The target is an endonuclease from Actinomycetota: MRKSIDERSHEAISANLKHRDIEVLEKNWAHGSDGIDFIVMDDEELIFVDTATKCGGFDVPREEPDQERFERIAAAYLAESEVEGLASIRYDIVSLLVTGSEKALLRHHKNVLNDGR

The starting binder is a nanobody, numbered sequentially rather than by an antibody scheme: DVQLVESGGGLVQPGGSLRLSCAASGFTFSNYGMGWFRQAPGKEREFIGAIGWSERETYYAVSEKGRFTISRDNSKNTLYLQMNSLRPEDTAVYYCAASTRQILSIEPEEYDYWGQGTLVTVSS

Structure prediction before any mutation:
Amino acid sequence: MRKSIDERSHEAISANLKHRDIEVLEKNWAHGSDGIDFIVMDDEELIFVDTATKCGGFDVPREEPDQERFERIAAAYLAESEVEGLASIRYDIVSLLVTGSEKALLRHHKNVLNDGR
Amino acid sequence: DVQLVESGGGLVQPGGSLRLSCAASGFTFSNYGMGWFRQAPGKEREFIGAIGWSERETYYAVSEKGRFTISRDNSKNTLYLQMNSLRPEDTAVYYCAASTRQILSIEPEEYDYWGQGTLVTVSS
Repeated sequence: MRKSIDERSHEAISANLKHRDIEVLEKNWAHGSDGIDFIVMDDEELIFVDTATKCGGFDVPREEPDQERFERIAAAYLAESEVEGLASIRYDIVSLLVTGSEKALLRHHKNVLNDGR
Repeated sequence: DVQLVESGGGLVQPGGSLRLSCAASGFTFSNYGMGWFRQAPGKEREFIGAIGWSERETYYAVSEKGRFTISRDNSKNTLYLQMNSLRPEDTAVYYCAASTRQILSIEPEEYDYWGQGTLVTVSS
């Protein structure tokens, strides 16, 4: 069965995170109308991850992070989960830049919302 | 005078790990994007990954499948490459490079300064 580009991109990103010893806690997690592509744990850091895929070039997609959305998602997850001992919570964007049938770059932009705060 | 000096290369068994370092001097390290490349005998120089001046942006060739992690410590003027699950195909001279441009690239010609390289040999 042939998978969509989005499914393959999420699989590639998930595999990359796991290989770096980052624990994937949730995929495609939703609460109400809010959703997030991955929720992961790196040591004691809880990380909410959105993804993007760009075909046909190295142009990084424009990032439009939403502080209020992130805060809603994080609060909802913490209220529903049994995660303990967190040192920090952050929001990352991971992009897959597809340049050919077997060529791609993974771009990881860490802590996107902490730049101006 | 700008200098980049790689270290940490050596002989390692398949499945092993190595951490490469790149000590930088002669410029304000925190203002530069950094990259790692490698060149195996008889092959063209290959992009491995890059990291932005702020440490918050990293790029990786997906072909590495997450085995390599690039990082930097701006307080020590040092770039790192953690290599795990090493295979004989990873045998190469590994180079660090610095770019005065704010845009990270996979193209070697976009990097202004280069180290001399450190040899990594993965014996089978």

All structures and outcomes here come from comparing computed predictions, not from measurements.

Step 1 is E57Y. The binder's Glu57, in CDR2, lies against the target's Arg107 and forms a salt bridge with it. Does this variant bind worse than its parent, the best design so far?

Result: Yes, it is predicted to be far worse. No reliable bound arrangement emerges. Tyrosine cannot supply the negative charge that pairs with arginine, which probably explains the loss.

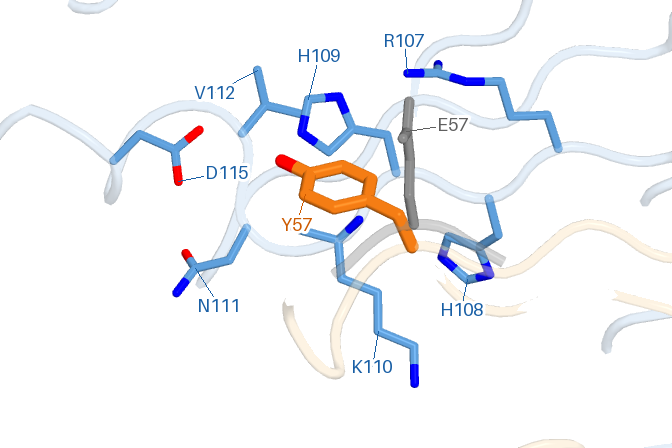
E57Y laid onto the parent's pose near target Arg107 and His109, with the old side chain gray, the new one orange and target residues blue. These views use one predicted model apiece and draw its polar contacts as dashes; the text counts only contacts that most of the models share.

Step 2 is R56Y/E57I. Next to the salt-bridging Glu57, the binder's Arg56 shares a backbone hydrogen bond with target Lys110. How would the binder fare with both replaced?

Result: Likely far worse than the parent. Its placement on the target is uncertain. The missing acid is again a suspect, though the swaps cannot be judged separately.

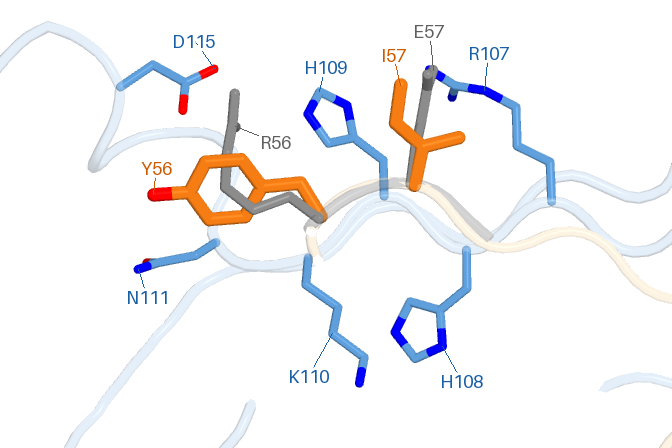
R56Y/E57I overlaid on the parent's pose, beside target Arg107 and Lys110.

Step 3 is I106P, in CDR3, where the binder's Ile106 rests on target Phe58 and Leu105. Would binding get stronger?

Result: Yes, it is predicted to strengthen, and I106P joins the parent. Proline touches the same hydrophobic residues, so the contacts alone do not explain the gain. Its ring may hold the loop in a suitable shape.

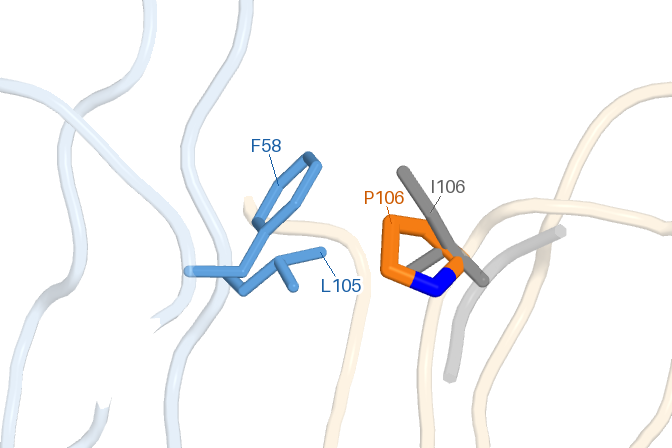
I106P beside target Phe58 and Leu105.

Step 4 is T58M. The binder's Thr58, in CDR2, pairs its backbone with that of target His108. Is the swap worth making?

Result: Probably, yes. A gain in binding is predicted, and T58M is carried forward. Met58 keeps the hydrogen bond and also reaches target Lys110. Its long, flexible side chain plausibly suits the hydrocarbon stem of the lysine.

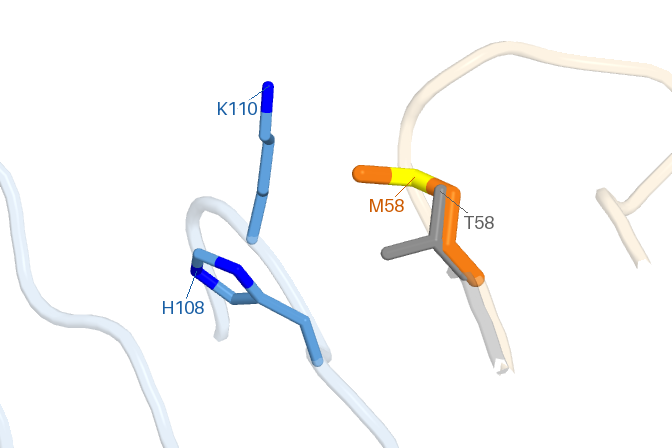
T58M with target His108 and Lys110.

Step 5 is Y59H. The binder's Tyr59, also in CDR2, leans on target Leu97 and Arg107 and hydrogen bonds to the arginine. Is binding preserved?

Result: No, predicted binding is greatly reduced. His59 still touches Arg107 but loses both the hydrogen bond and Leu97. A smaller, more polar ring seems to cover this patch poorly.

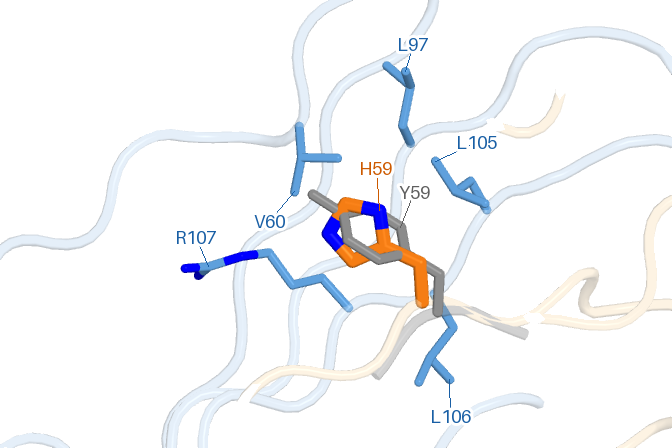
Y59H among target Leu97, Leu105 and Arg107.

Step 6 is E55Q/E57W, replacing two CDR2 acids. Glu55 only grazes target Lys110, while Glu57 holds the salt bridge to target Arg107. What is the consequence for binding?

Result: Sharply reduced binding is predicted, with no dependable pose. Neither swap is isolated, but the outcome fits the earlier signs that position 57 needs its charge.

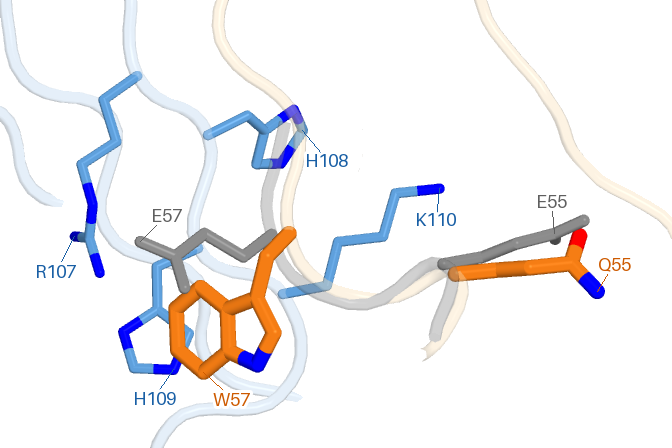
E55Q/E57W placed on the parent's pose, along target residues Arg107 to Lys110.

Step 7 is R56L. In the current parent, Arg56 pairs with the backbone of target Lys110, and also touches target Asn111 and hydrogen bonds to its backbone. Is the leucine variant a worse binder?

Result: No, the two are predicted to be comparable, and the parent stays. Leu56 keeps the backbone pairing and trades Asn111 for packing against Lys110. The arginine side chain appears dispensable.

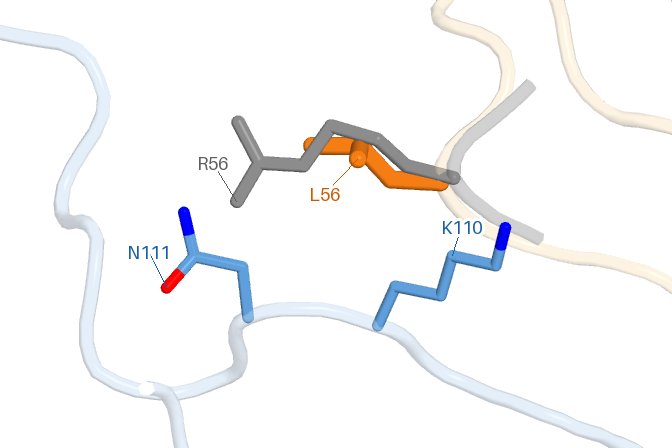
R56L next to target Lys110 and Asn111.

Step 8 is M58A. The binder's Met58 lies against target Lys110 and bonds through its backbone to target His108. How would an alanine fare here?

Result: Likely much worse than the parent. The prediction settles on no convincing complex. Lost packing may be only part of the reason, since threonine managed without the Lys110 contact. Alanine also favors an extended backbone less, which could loosen the pairing.

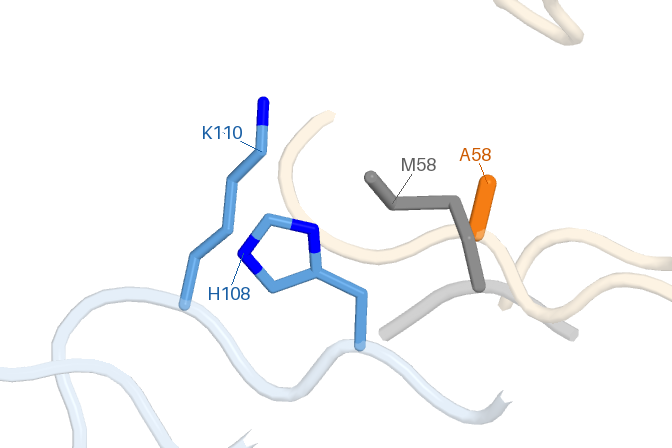
M58A superimposed on the parent's pose, near target His108 and Lys110.

Step 9 is R56M/Y59R. The binder's Arg56 contacts target Lys110 and Asn111, and its Tyr59 contacts target Leu97 and Arg107. Would this pair strengthen binding?

Result: No, it is expected to weaken greatly instead. There is no trustworthy pose to inspect. An arginine at 59 could repel target Arg107, although a contribution from Met56 cannot be excluded.

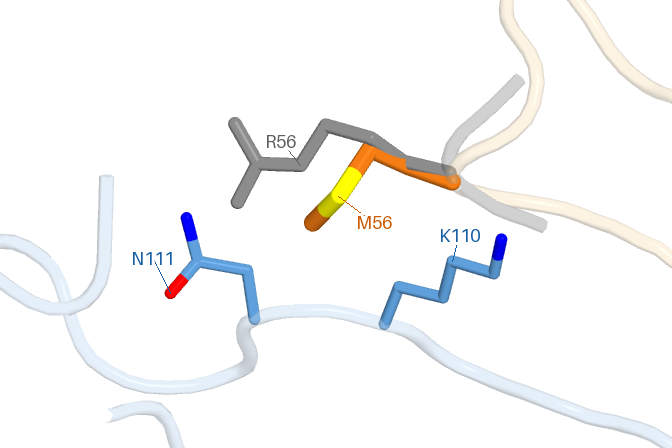
The R56M swap of this pair, laid onto the parent's pose by target Lys110 and Asn111.

Step 10 is Y59N, putting a small amide in place of the binder ring that covers target Leu97 and Arg107. Is it worth it?

Result: Probably not, as binding is predicted to fall. Asn59 touches target Leu105 instead. The binder's Glu57 also loses its packing and salt bridge with Arg107, and its Pro106 loses target Phe58. This suggests that the ring helps keep other contacts in place.

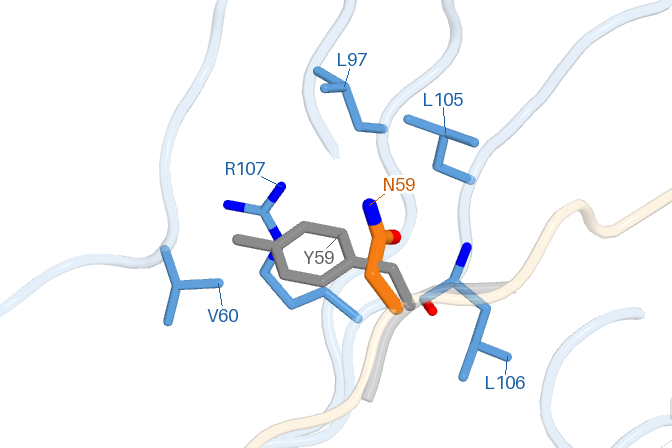
Y59N with target Leu97, Leu105 and Arg107.

Step 11 is Y59F, which removes only the hydroxyl from Tyr59, the binder residue that hydrogen bonds to target Arg107 and lies against it and Leu97. Does binding survive?

Result: Yes, it is essentially preserved in the prediction, and the parent keeps tyrosine. Phe59 gives up the hydrogen bond but nestles against target Val60, Leu97 and Arg107. The large aromatic ring seems to matter more than the hydroxyl.

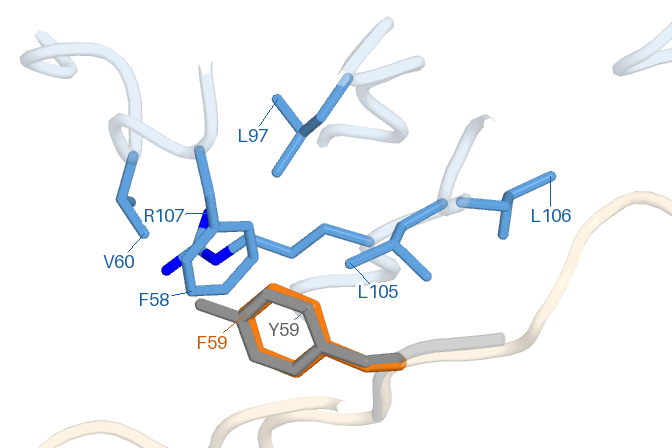
Y59F among target Val60, Leu97 and Arg107.

Step 12 is R56N/E107S. The binder's Arg56 meets target Lys110 and Asn111, while its Glu107, in CDR3, just brushes target Phe58. What does the pair do to binding?

Result: Enhanced binding is predicted, and both swaps enter the parent. Asn56 retains the backbone bond to Lys110 and now rests against that residue, while Ser107 makes no lasting contact. Leu56 made the same contacts without a gain, so these do not explain the improvement, and neither swap can be credited alone.

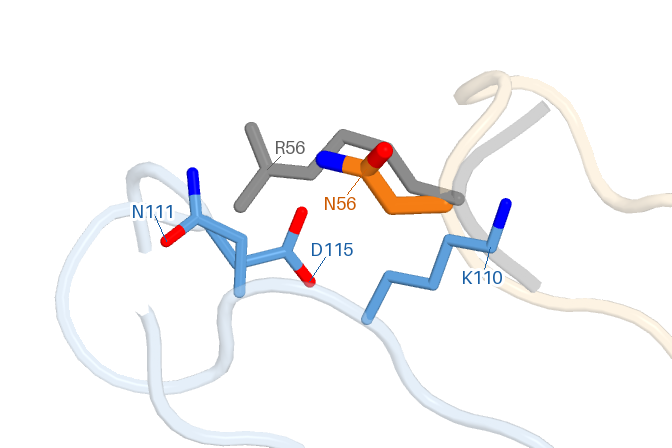
The R56N swap of this pair, near target Lys110, Asn111 and Asp115.

Step 13 is N56Y/Y59F. The binder's Asn56 touches target Lys110 and pairs with its backbone, and Tyr59 touches and hydrogen bonds to target Arg107. Is this variant worse than the parent?

Result: Yes, far worse by prediction. Tyr56 keeps the backbone bond but leans on target Asp115, and Phe59 meets target Val60, Leu105 and Arg107. The binder's Glu57 gains a salt bridge to target Arg62 and its Tyr60 gains packing with target Leu106, but Pro106 loses target Phe58. Since Y59F alone was neutral in the previous parent, the bulky Tyr56 or the combination is the likelier cause.

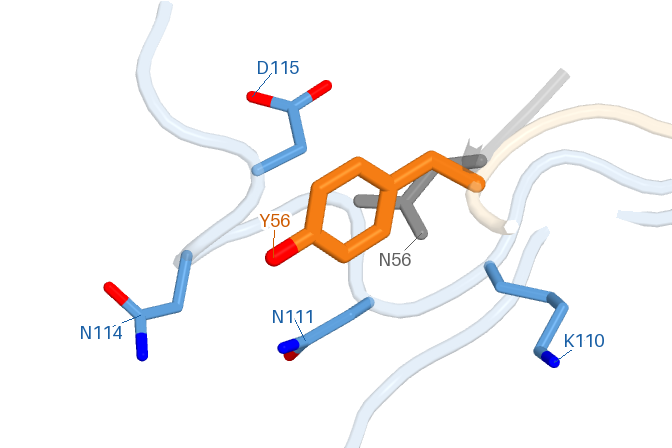
The N56Y swap of this pair, with target Lys110 and Asp115.

Step 14 is M58A again, now in the parent carrying Asn56 and Ser107. Met58 still bonds to the backbone of target His108 and touches target Lys110. How would alanine fare in this setting?

Result: Likely far worse than the parent. Once more the binder cannot be placed with confidence, suggesting that position 58 needs more than a methyl group in either background.

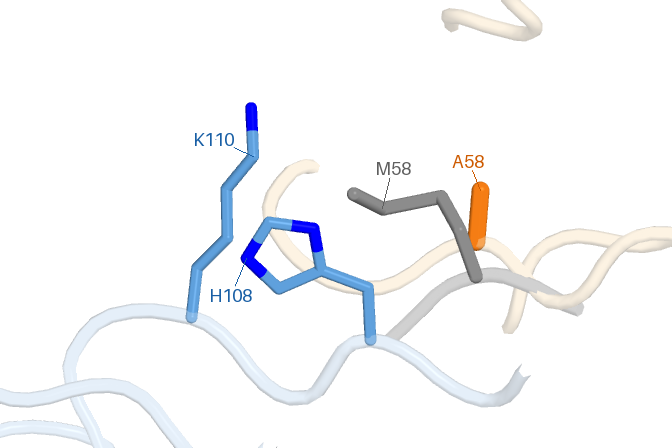
M58A overlaid on the current parent's pose, beside target His108 and Lys110.

Step 15 is S105M/P106V, in CDR3. The binder's Ser105 hardly reaches target Phe58, while Pro106 sits on both Phe58 and target Leu105. Would binding get stronger?

Result: No, it is expected to stay about the same, so the parent is unchanged. Met105 finds no consistent partner, and Val106 touches only Leu105. The Phe58 contact is apparently expendable, at least in this pair.

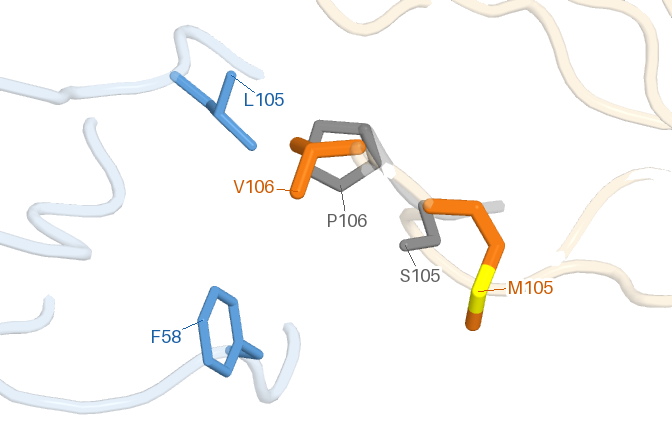
S105M/P106V near target Phe58 and Leu105.

Step 16 is P106L, placing a longer side chain where the binder's proline meets target Phe58 and Leu105. Is that worthwhile?

Result: Probably not, since a large drop in binding is predicted. The new leucine touches only Leu105, which gains a contact with the binder's Tyr59 and loses one with its Val62. Valine also missed Phe58 without a penalty, so leucine's shape may instead be disturbing the packing around Leu105.

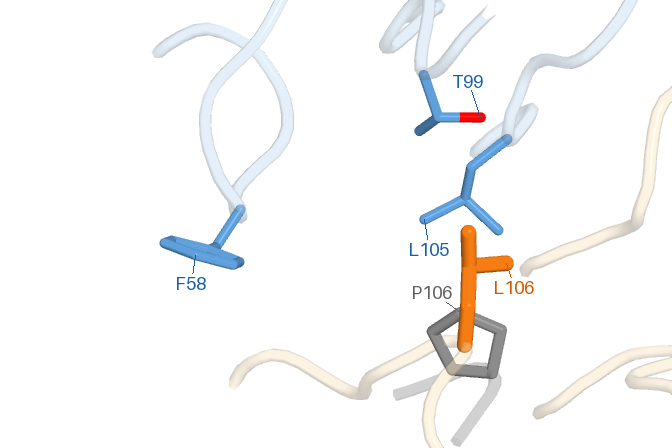
P106L with target Phe58, Thr99 and Leu105.

Step 17 is M58D/Y59D. The binder's Met58 engages target His108 and Lys110, and its Tyr59 engages target Arg107. Is binding preserved with two aspartates?

Result: No, predicted binding falls steeply, and no credible pose remains. Despite the positive charges nearby, short acids probably cannot replace the packing of methionine and tyrosine. Their separate effects are unknown.

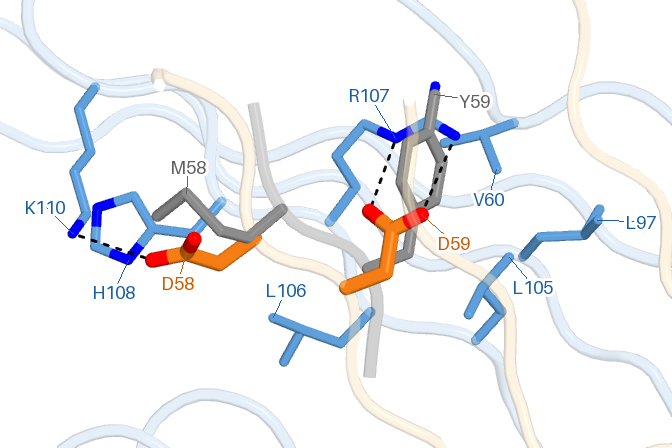
M58D/Y59D laid onto the parent's pose, near target Arg107, His108 and Lys110.

The best design of the series carries R56N/T58M/I106P/E107S. It ranks far above the start, and its predicted interface is moderately confident.

Its sequence is: DVQLVESGGGLVQPGGSLRLSCAASGFTFSNYGMGWFRQAPGKEREFIGAIGWSENEMYYAVSEKGRFTISRDNSKNTLYLQMNSLRPEDTAVYYCAASTRQILSPSPEEYDYWGQGTLVTVSS

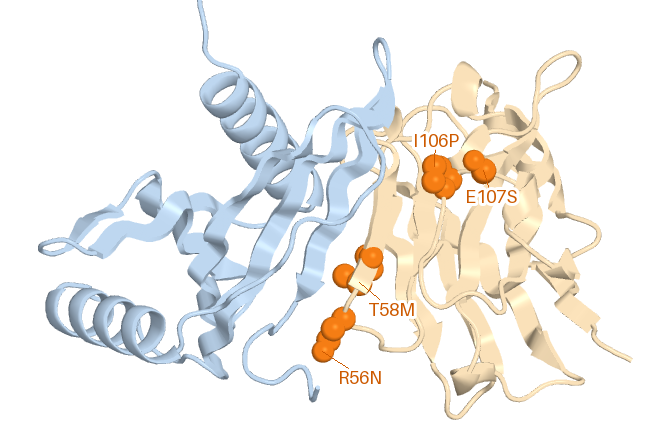
The whole final complex, with the target pale blue, the binder pale orange and the side chains that differ from the start as orange spheres.

The predictions favor a binder that runs CDR2 and the adjoining framework along the target strand from Ala104 to Lys110, with backbone hydrogen bonds from binder positions 56, 58, 60 and 62. The framework also meets target Leu105 through Phe47 and Val62, and the helix bearing target His19 and Arg20 through Tyr60, Lys65, Phe68 and Thr69, though no swap tests these.

For the binder's side chains, they favor glutamate at 57 and tyrosine or phenylalanine at 59, both facing target Arg107, and methionine at 58 against target Lys110. Proline at 106 suits the hydrophobic patch at target Phe58 and Leu105, with valine comparable when accompanied by Met105. Position 56 is more forgiving, accepting arginine, leucine or, alongside Ser107, asparagine.

They disfavor losing the acid at 57, alanine at 58, smaller polar or charged residues at 59, and leucine at 106. Tyrosine at 56 also looks risky, though it appears only in paired swaps, as do the charged residues at 59.